Shaping a minibinder for a phenylpyruvate C-methyltransferase

A site that mixes greasy side chains, charged groups and exposed backbone poses a problem of balance. A binder has to cover the nonpolar surface while giving a partner to the polar groups it takes out of water. The phenylpyruvate C-methyltransferase from Gammaproteobacteria presents such a site, assembled from loops, helices and strands.

The target sequence is: MNKQDNLDVAFSGNIISKAVMLAEHMNLFDHFDKNGRIVESELREHYKKKLSYVDAVITSLKDGGILTVVDGICQLQISVEEIKKKLPIFKLWLYAYRDLLSKQEEIFDGNYNVLPYDGASVAKYSAEIGGYFIDKHMENIFSQLDISGTLCDMGCGAGLRLINICRQFGFNGIGMDINANAIELANKNLRETYSGASEIKFKQQDVTIINEINPSVEAILFTFFTHHIEPNERLEKLFNDYRNLFPNLKFIILFDTVTNEKGNSINNIFARGFDYIHRLQGLVPRTRADYMEIFERSCLNVIEEIVLEVDNSYVWLCKVN

The starting minibinder, 63 residues long, is: MKDYSKYSQFFLYRAYVLREQGNTKNLNKLLKERGMSPEEFEEFYEENKKAMGEPLYGAPFSF

A model of the two together, with the target as the first chain:
Amino acid sequence: MNKQDNLDVAFSGNIISKAVMLAEHMNLFDHFDKNGRIVESELREHYKKKLSYVDAVITSLKDGGILTVVDGICQLQISVEEIKKKLPIFKLWLYAYRDLLSKQEEIFDGNYNVLPYDGASVAKYSAEIGGYFIDKHMENIFSQLDISGTLCDMGCGAGLRLINICRQFGFNGIGMDINANAIELANKNLRETYSGASEIKFKQQDVTIINEINPSVEAILFTFFTHHIEPNERLEKLFNDYRNLFPNLKFIILFDTVTNEKGNSINNIFARGFDYIHRLQGLVPRTRADYMEIFERSCLNVIEEIVLEVDNSYVWLCKVN
Amino acid sequence: MKDYSKYSQFFLYRAYVLREQGNTKNLNKLLKERGMSPEEFEEFYEENKKAMGEPLYGAPFSF
Repeated sequence: MNKQDNLDVAFSGNIISKAVMLAEHMNLFDHFDKNGRIVESELREHYKKKLSYVDAVITSLKDGGILTVVDGICQLQISVEEIKKKLPIFKLWLYAYRDLLSKQEEIFDGNYNVLPYDGASVAKYSAEIGGYFIDKHMENIFSQLDISGTLCDMGCGAGLRLINICRQFGFNGIGMDINANAIELANKNLRETYSGASEIKFKQQDVTIINEINPSVEAILFTFFTHHIEPNERLEKLFNDYRNLFPNLKFIILFDTVTNEKGNSINNIFARGFDYIHRLQGLVPRTRADYMEIFERSCLNVIEEIVLEVDNSYVWLCKVN
Repeated sequence: MKDYSKYSQFFLYRAYVLREQGNTKNLNKLLKERGMSPEEFEEFYEENKKAMGEPLYGAPFSF
């Protein structure tokens, strides 16, 4: 492919991505049967007063090779299951951050104070990604923890991850998040979904300025959070502060995404969004080597590393020395 | 409109929360640590407090 073709591919990919997201908004993929098929006239009947939008979407999906129409039958070329697994990645980076992306020139020019994004959409679509790609590793990681005390989730969001872990493994739990609305939702989720014997608490807290000593905390969880703690020395100091705050701390479990110095392949859509969006936010993502160095300097022994299906993403189970 | 792009969004949101809580001690400590004067932060806060106060602003990843 010559250099001009690469520009055309980039433009076409942009348009097709919008069509994919509009198709999801229209629930278009839900009309297809288990084999990825629907009769075209039947599909159009679902949308009879909005046919121009159906035509726009179908044309773009055909151009992208996502579906074919042969003898009046629409056939998806990618299973509905696979589409549904990838859609949250599209919606996270392209939809939830749509306002940030629309303002990238102003960001570059310094004409912007607050970087806009749709926080509710960030929470929703990151949770869906977690459901497909992250939750399956929780049993492996947490079944290894020989603790009887408290698991502390740093940046707990709406709390569902901590609740599920505590329910499954019997740990006591503390979830901390700086966002008051996230904590309100976490408490609602706790009341509505949790009936276990273990105690779970949520509190609004900037996790970088905790001042309460808590000997019950034996493990700390970070889920896609530590890339906000910069530079590397500040994260190292935070881990050291936690040793003093949590004298019985045995484990730190860290999920995060790294930047790849060799670049990203076209198939690494999560990594491409992560790298571009965070750099627009003024953040320089860490490499895997950066994290290994931080762990070594923090006296954390990595006893397990799992390469996640989410591009350039890892979980590290660290034993505190 | 001033350029705050040299400060991370996470830092600015942390400072906003401390300001809303009236936690002057930790706010001043955070600002000093990050090289932002109280005067510069107060200008940022007055310009942006409505946007940062929206219920869904700063919602964390929920992976």

None of these binders has been made or assayed, so all structures and binding effects are predictions. Each round makes substitutions in the parent sequence, meaning the best design so far. Residues numbered up to 63 are the binder's, and all higher numbers belong to the target.

Round 1 combines N48->S, L56->E, P60->I and F63->G. In the parent sequence, N48 rests against target N113 and V114, L56 meets A120, and P60 grazes V122, G157 and D177. The terminal F63 sits among target S126, I129, F224 and F270, its backbone hydrogen-bonded to R161. Predicted affinity decreases, and the substitutions are dropped. The variant has no reliable pose, so one can only infer that glycine gives up useful contact or that isoleucine crowds position 60.

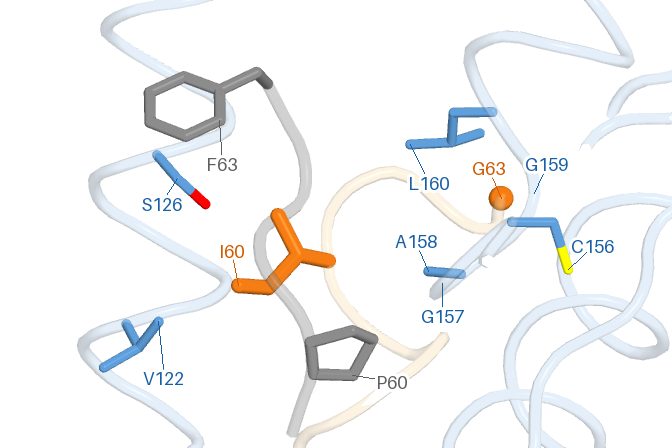
F63->G and P60->I are overlaid on the earlier pose, with old side chains gray, new ones orange, and target residues including V122, S126 and G157 blue. Dashes in these pictures mark polar contacts in a single prediction; the description keeps to bonds found in a majority of the models.

Round 2 tries P60->A and F63->S, again replacing the lightly touching proline and the ring beside target F224 and F270. The result is a predicted gain, and both enter the parent sequence. A60 lies against target Y117 and makes a backbone hydrogen bond to H228. S63 bonds to the backbone of G155 and T223 and keeps the link to R161. Nearby, binder Y57 gains contact with Y117, while F61 leaves L92, W93 and H227. The smaller residues probably let the binder's tail reseat, though neither can be credited alone.

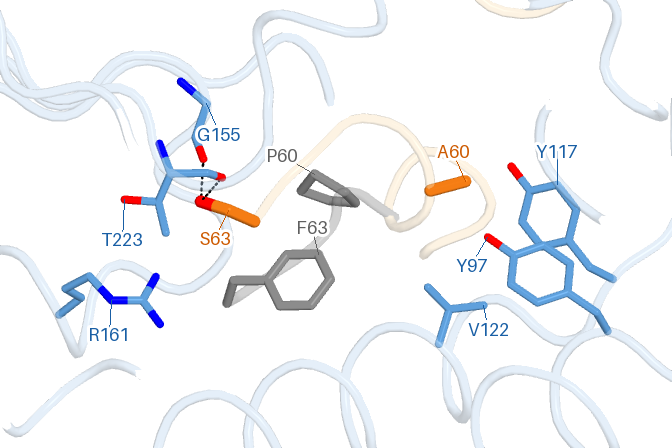
F63->S and P60->A appear near target Y117, G155, R161 and T223, with the old binder overlaid on the new pose.

Round 3 pairs V17->Y with G58->N. V17, in the binder's first helix, leans on target I178, and G58, in the fourth, just reaches N179. This variant is expected to be a much weaker binder and is set aside. It cannot be placed with confidence, perhaps because both substitutions add bulk where there is little room.

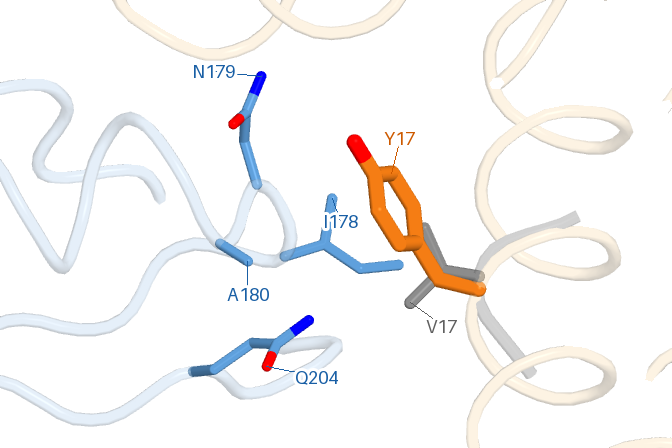
V17->Y is shown beside target I178, N179, A180 and Q204.

Round 4 makes the single substitution Q21->N, at a first-helix position that only brushes target Q204. Predicted affinity is essentially unchanged, and Q21 stays. The shorter amide brushes the same residue, which suggests that this edge of the interface hardly distinguishes between the two.

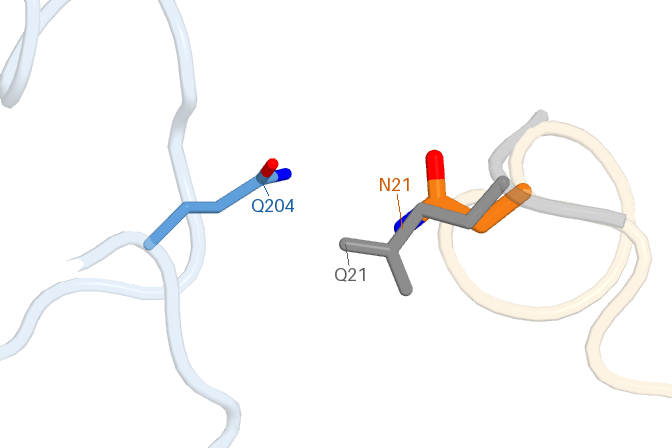
Q21->N is shown with target Q204.

Round 5 brings L56->D, Y57->F and S63->V. The loop residue L56 covers target G119 and A120, Y57 lies on V114 and Y117, and S63 bonds to G155, T223 and R161. Predicted affinity increases, and all three are carried forward. D56 and F57 keep their predecessors' contacts, while the backbone of V63 switches to target H227, H228 and H278. Binder P55 also gains contact with N181, and S62 loses a bond to D177. The new anchoring of the terminus may explain the improvement, but no variant separates it from the other changes.

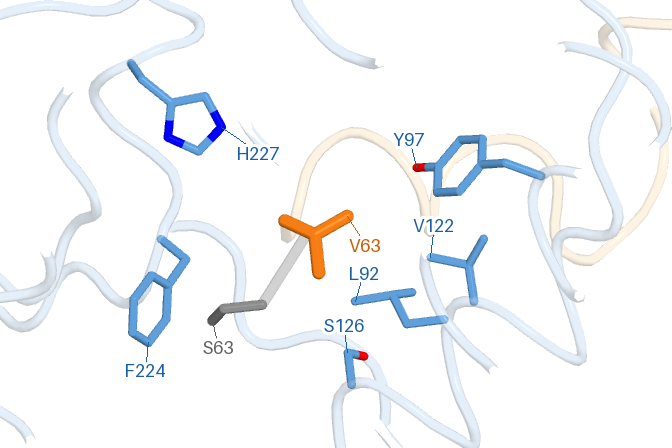
S63->V appears among target L92, V122, F224 and H227, with the old binder overlaid on the new pose.

Round 6 introduces Q21->V, R34->F, F44->L and A60->V. Q21 is at the rim by target Q204, and R34, in the second helix, forms a salt bridge with E230 close to R234. F44, in the third helix, covers V114, and A60 engages Y117 and H228. A large predicted loss follows, leaving the parent sequence as it is. No dependable pose emerges. Removal of the salt bridge and branching at position 60 are both plausible causes.

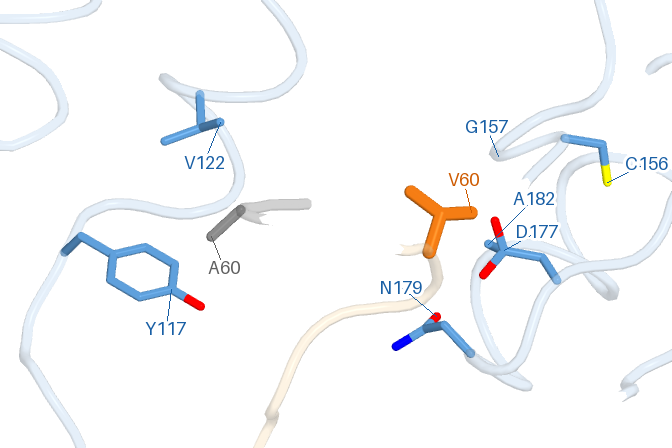
A60->V is overlaid on the earlier pose near target Y117, V122, G157 and D177.

Round 7 tests S8->N with F44->E. The loop residue S8 makes only glancing contact with target E230, whereas F44 presses on V114. Predicted affinity decreases sharply, and neither is kept. The binder's placement is uncertain, but a carboxylate is a poor partner for valine, making position 44 the likelier source of trouble.

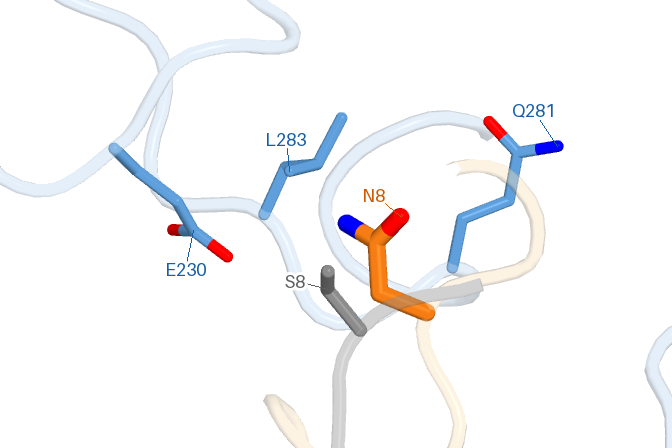
S8->N is shown near target E230, Q281 and L283.

Round 8 changes only K2->S, in the opening loop, where lysine skims target G110 and N113. The variant is expected to be a stronger binder and becomes the parent sequence. S2 merely skims N113, so the contacts do not explain the improvement.

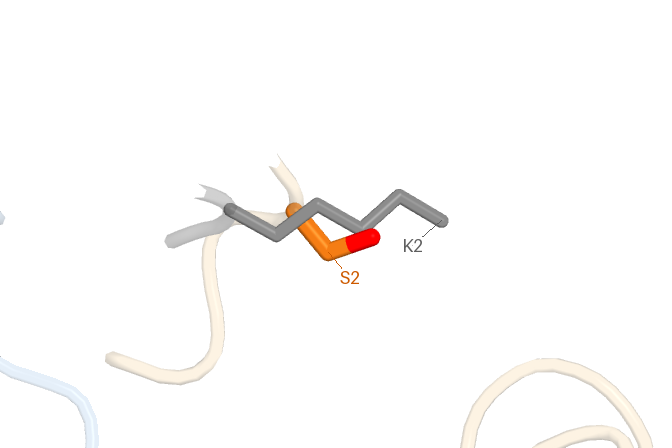
K2->S is shown with no target residue close enough to draw.

Round 9 joins E47->L to F61->L. E47, in the third helix, hydrogen-bonds to target N113, while F61, in the fourth, lies against H228 and bonds to it through the backbone. The predicted loss is large, and the pair is discarded. L47 scarcely reaches N113, and L61 touches H228 without the hydrogen bond. Binder Y4, Q9 and F44 also lose contacts with N113, suggesting a looser grip on that whole target loop.

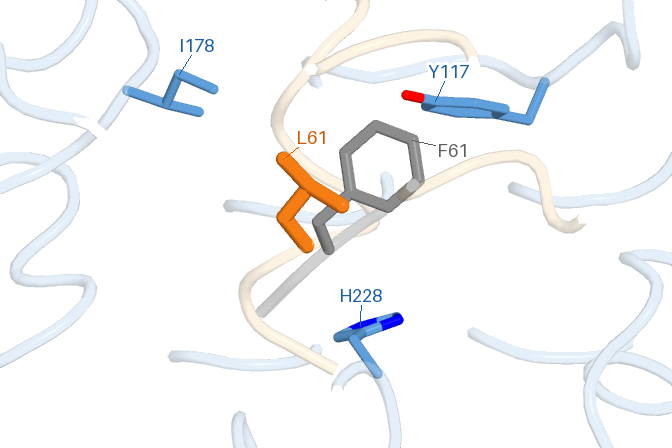
F61->L is shown with target Y117, I178 and H228.

Round 10 applies F61->Y alone, adding a hydroxyl to the ring that meets target H228. Predicted affinity decreases, so phenylalanine remains. Y61 still touches H228 but lacks the backbone bond. Binder F57 and G58 gain backbone bonds, while Q9 and Y13 lose their bonds to N113 and N179. The position appears sensitive enough that one extra polar group rearranges distant contacts.

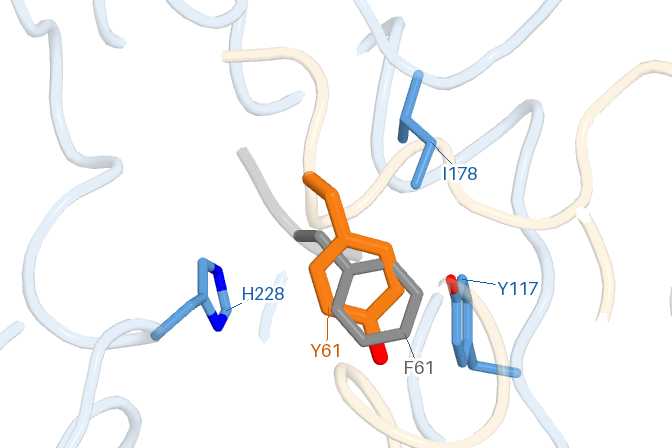
F61->Y is shown with target Y117, I178 and H228.

Round 11 combines Y13->W, V17->I, R34->I and E47->G. Y13 and V17 share target I178, with Y13 also bonding to N179. R34 lies against target R234, and E47 bonds to N113. The variant is expected to bind far more weakly and is not retained. With no trustworthy pose, crowding around I178 and the removal of hydrogen-bonding groups are only candidate explanations.

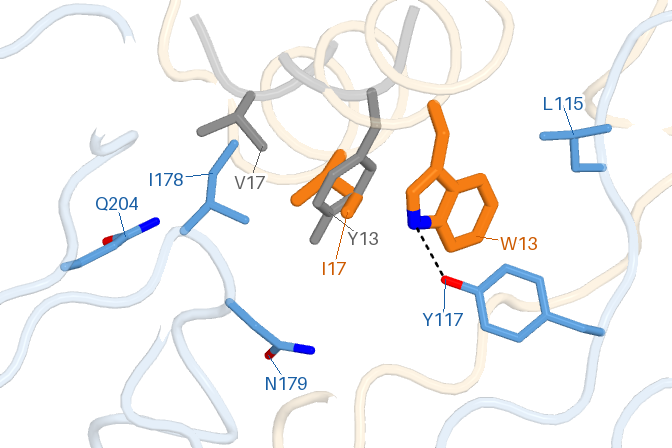
Y13->W and V17->I appear near target L115, Y117, I178 and N179.

Round 12 makes R14->H in the first helix. The arginine contacts target I178, forms a salt bridge with D206 and hydrogen-bonds to T208. This brings a predicted loss, and the parent sequence stands. H14 touches all three but bonds only to D206, and binder E47 and P55 lose contacts elsewhere, although S8 and Q9 gain some. A short, rigid ring may be unable to satisfy D206 and T208 together.

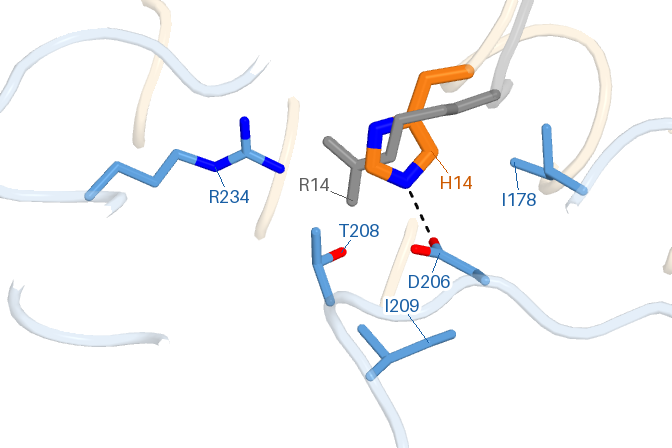
R14->H is shown beside target I178, D206 and T208.

Round 13 introduces S8->Q, A59->S and F61->D. S8 is at the margin near target E230, A59 nestles against V122 and A123, and F61 engages H228. Predicted affinity falls steeply, and all three are dropped. No convincing pose is found. Making two nonpolar residues of the tail polar probably carries a cost in shedding water that new bonds do not repay.

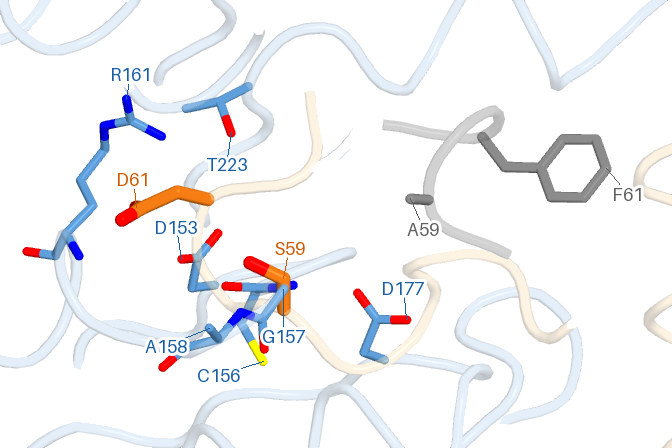
F61->D and A59->S are overlaid on the earlier pose near target D153, R161, D177 and T223.

Round 14 brings M1->S, R14->Q, A51->R and S62->N. M1 has no consistent partner, and R14 bridges target D206 and T208. A51 only grazes V114, as S62 does D177 and its surroundings. Predicted affinity increases, and the four join the parent sequence. Q14 hydrogen-bonds to both D206 and T208, hinting that reaching both matters more than charge. R51 lies on V114 and bonds to the backbone of L115 and Y117, N62 bonds to D177, and S1 just reaches N113. Binder S8 also gains a bond to E230. The added polar pairings are a likely cause, but their individual shares are unknown.

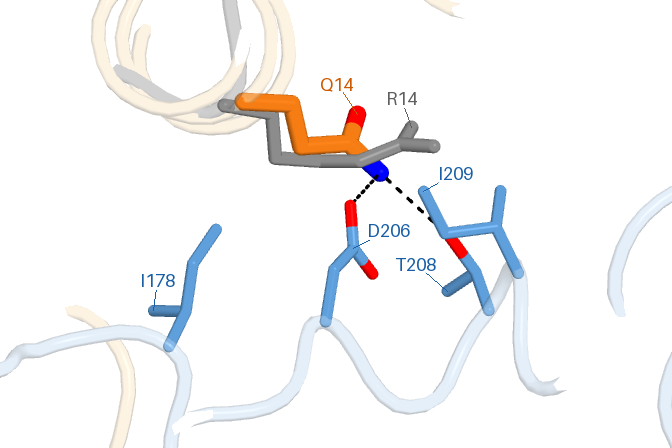
R14->Q is shown beside target I178, D206, T208 and I209.

Round 15 tests R34->E, A59->V, F61->H and V63->I. R34 pairs with target E230, A59 meets V122 and A123, and F61 rests on H228. V63 touches W93 and V122, its backbone bonded to F224, H227, H228 and H278. The outcome is a large predicted loss, and nothing is kept. E34 forms a salt bridge with R234, but V59 moves to G119, H61 makes only faint contacts, and I63 relocates to where F63 began. Dislodging the tail seems to outweigh any benefit of the new charge pair.

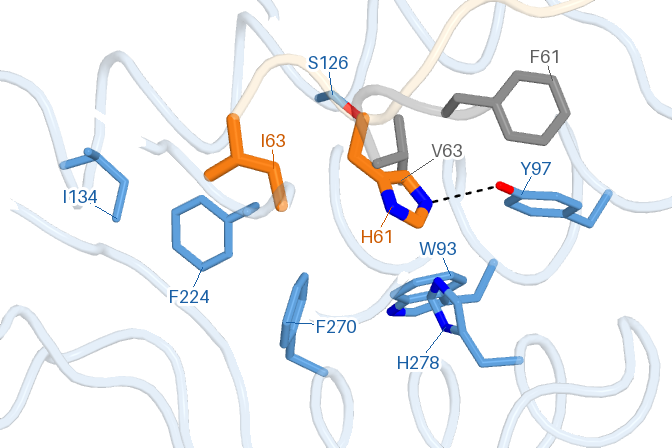
V63->I and F61->H appear among target W93, S126, F224 and F270, with the old binder overlaid on the new pose.

Round 16 pairs N48->T with D56->I. N48 sits against target N113 and V114, and D56 against G119 and A120. A much weaker binder is predicted, so the parent sequence is unchanged. The pose shifts, with T48 bonding to N113 and I56 hardly reaching G119. Binder R51 loses its hold on V114 and L115. Either branched side chain could be upsetting the fit along this stretch of the target.

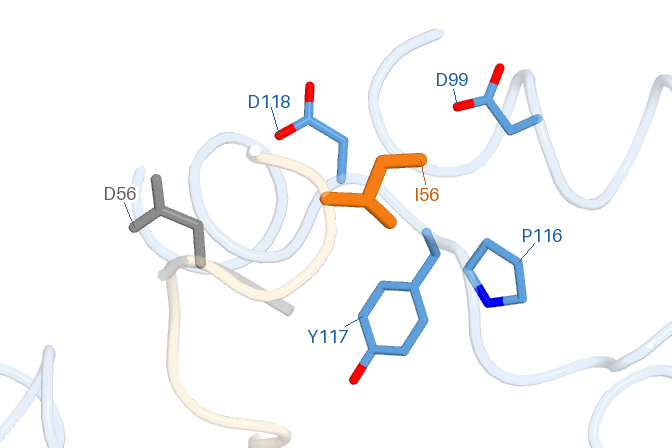
D56->I appears near target P116, Y117 and D118, with the old binder overlaid on the new pose.

Round 17 combines F44->T and N48->T, replacing third-helix residues that both contact target V114, with N48 also on N113. Predicted affinity decreases greatly, and both are rejected. In a shifted pose, T44 still touches V114, but T48 has no lasting contact, and binder S8 and Y13 lose their bonds to E230 and N179. The original pair probably helps set the position of the whole binder.

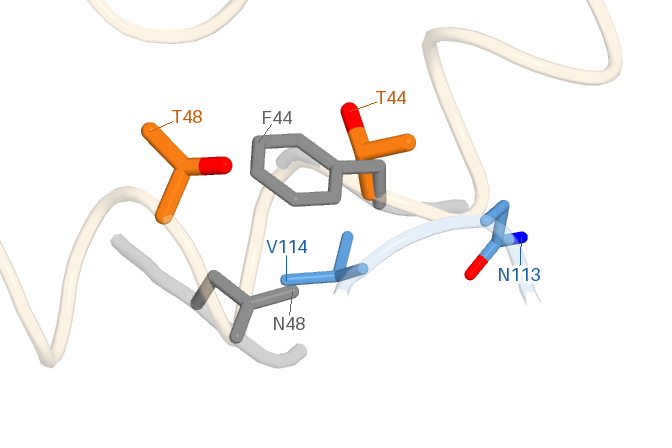
F44->T and N48->T appear with target N113 and V114, with the old binder overlaid on the new pose.

The best design is the one from round 14, which has a confidently modelled interface and is expected to be a much stronger binder than the start. It carries M1->S, K2->S, R14->Q, A51->R, L56->D, Y57->F, P60->A, S62->N and F63->V.

Its sequence is: SSDYSKYSQFFLYQAYVLREQGNTKNLNKLLKERGMSPEEFEEFYEENKKRMGEPDFGAAFNV

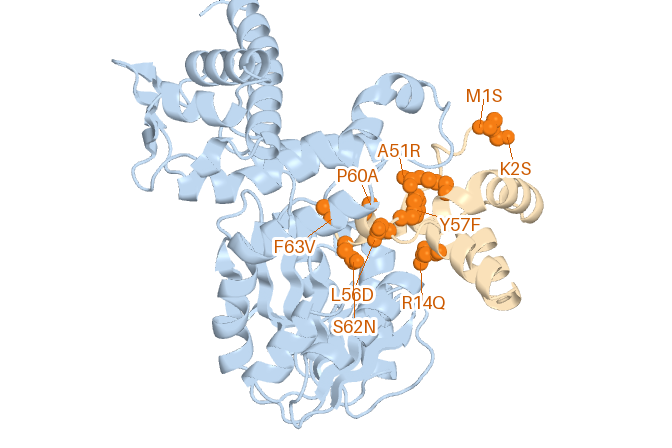
The final complex has the target in pale blue and the binder in pale orange, with side chains that differ from the start as orange spheres.

For this target, the predictions favor a closely fitted tail. That means an aromatic ring at 57 against target V114 and Y117, alanines at 59 and 60, phenylalanine at 61 against H228, a hydrogen-bond donor at 62 for D177, and a compact valine at 63 whose backbone reaches the target histidines. In the first helix, they favor F10, Y13 and V17 around target I178, with a flexible polar residue at 14 that reaches both D206 and T208. Along the target loop from N113 to Y117, they favor F44 and N48 for packing, and E47 and R51 for hydrogen bonds, while R34 pairs with E230 elsewhere.

The predictions disfavor tyrosine at 61 and histidine at 14, each tested alone. On the less direct evidence of combined substitutions, they also argue against extra bulk at 17, 59 or 60, other replacements for F61, and giving up R34, F44, E47 or N48.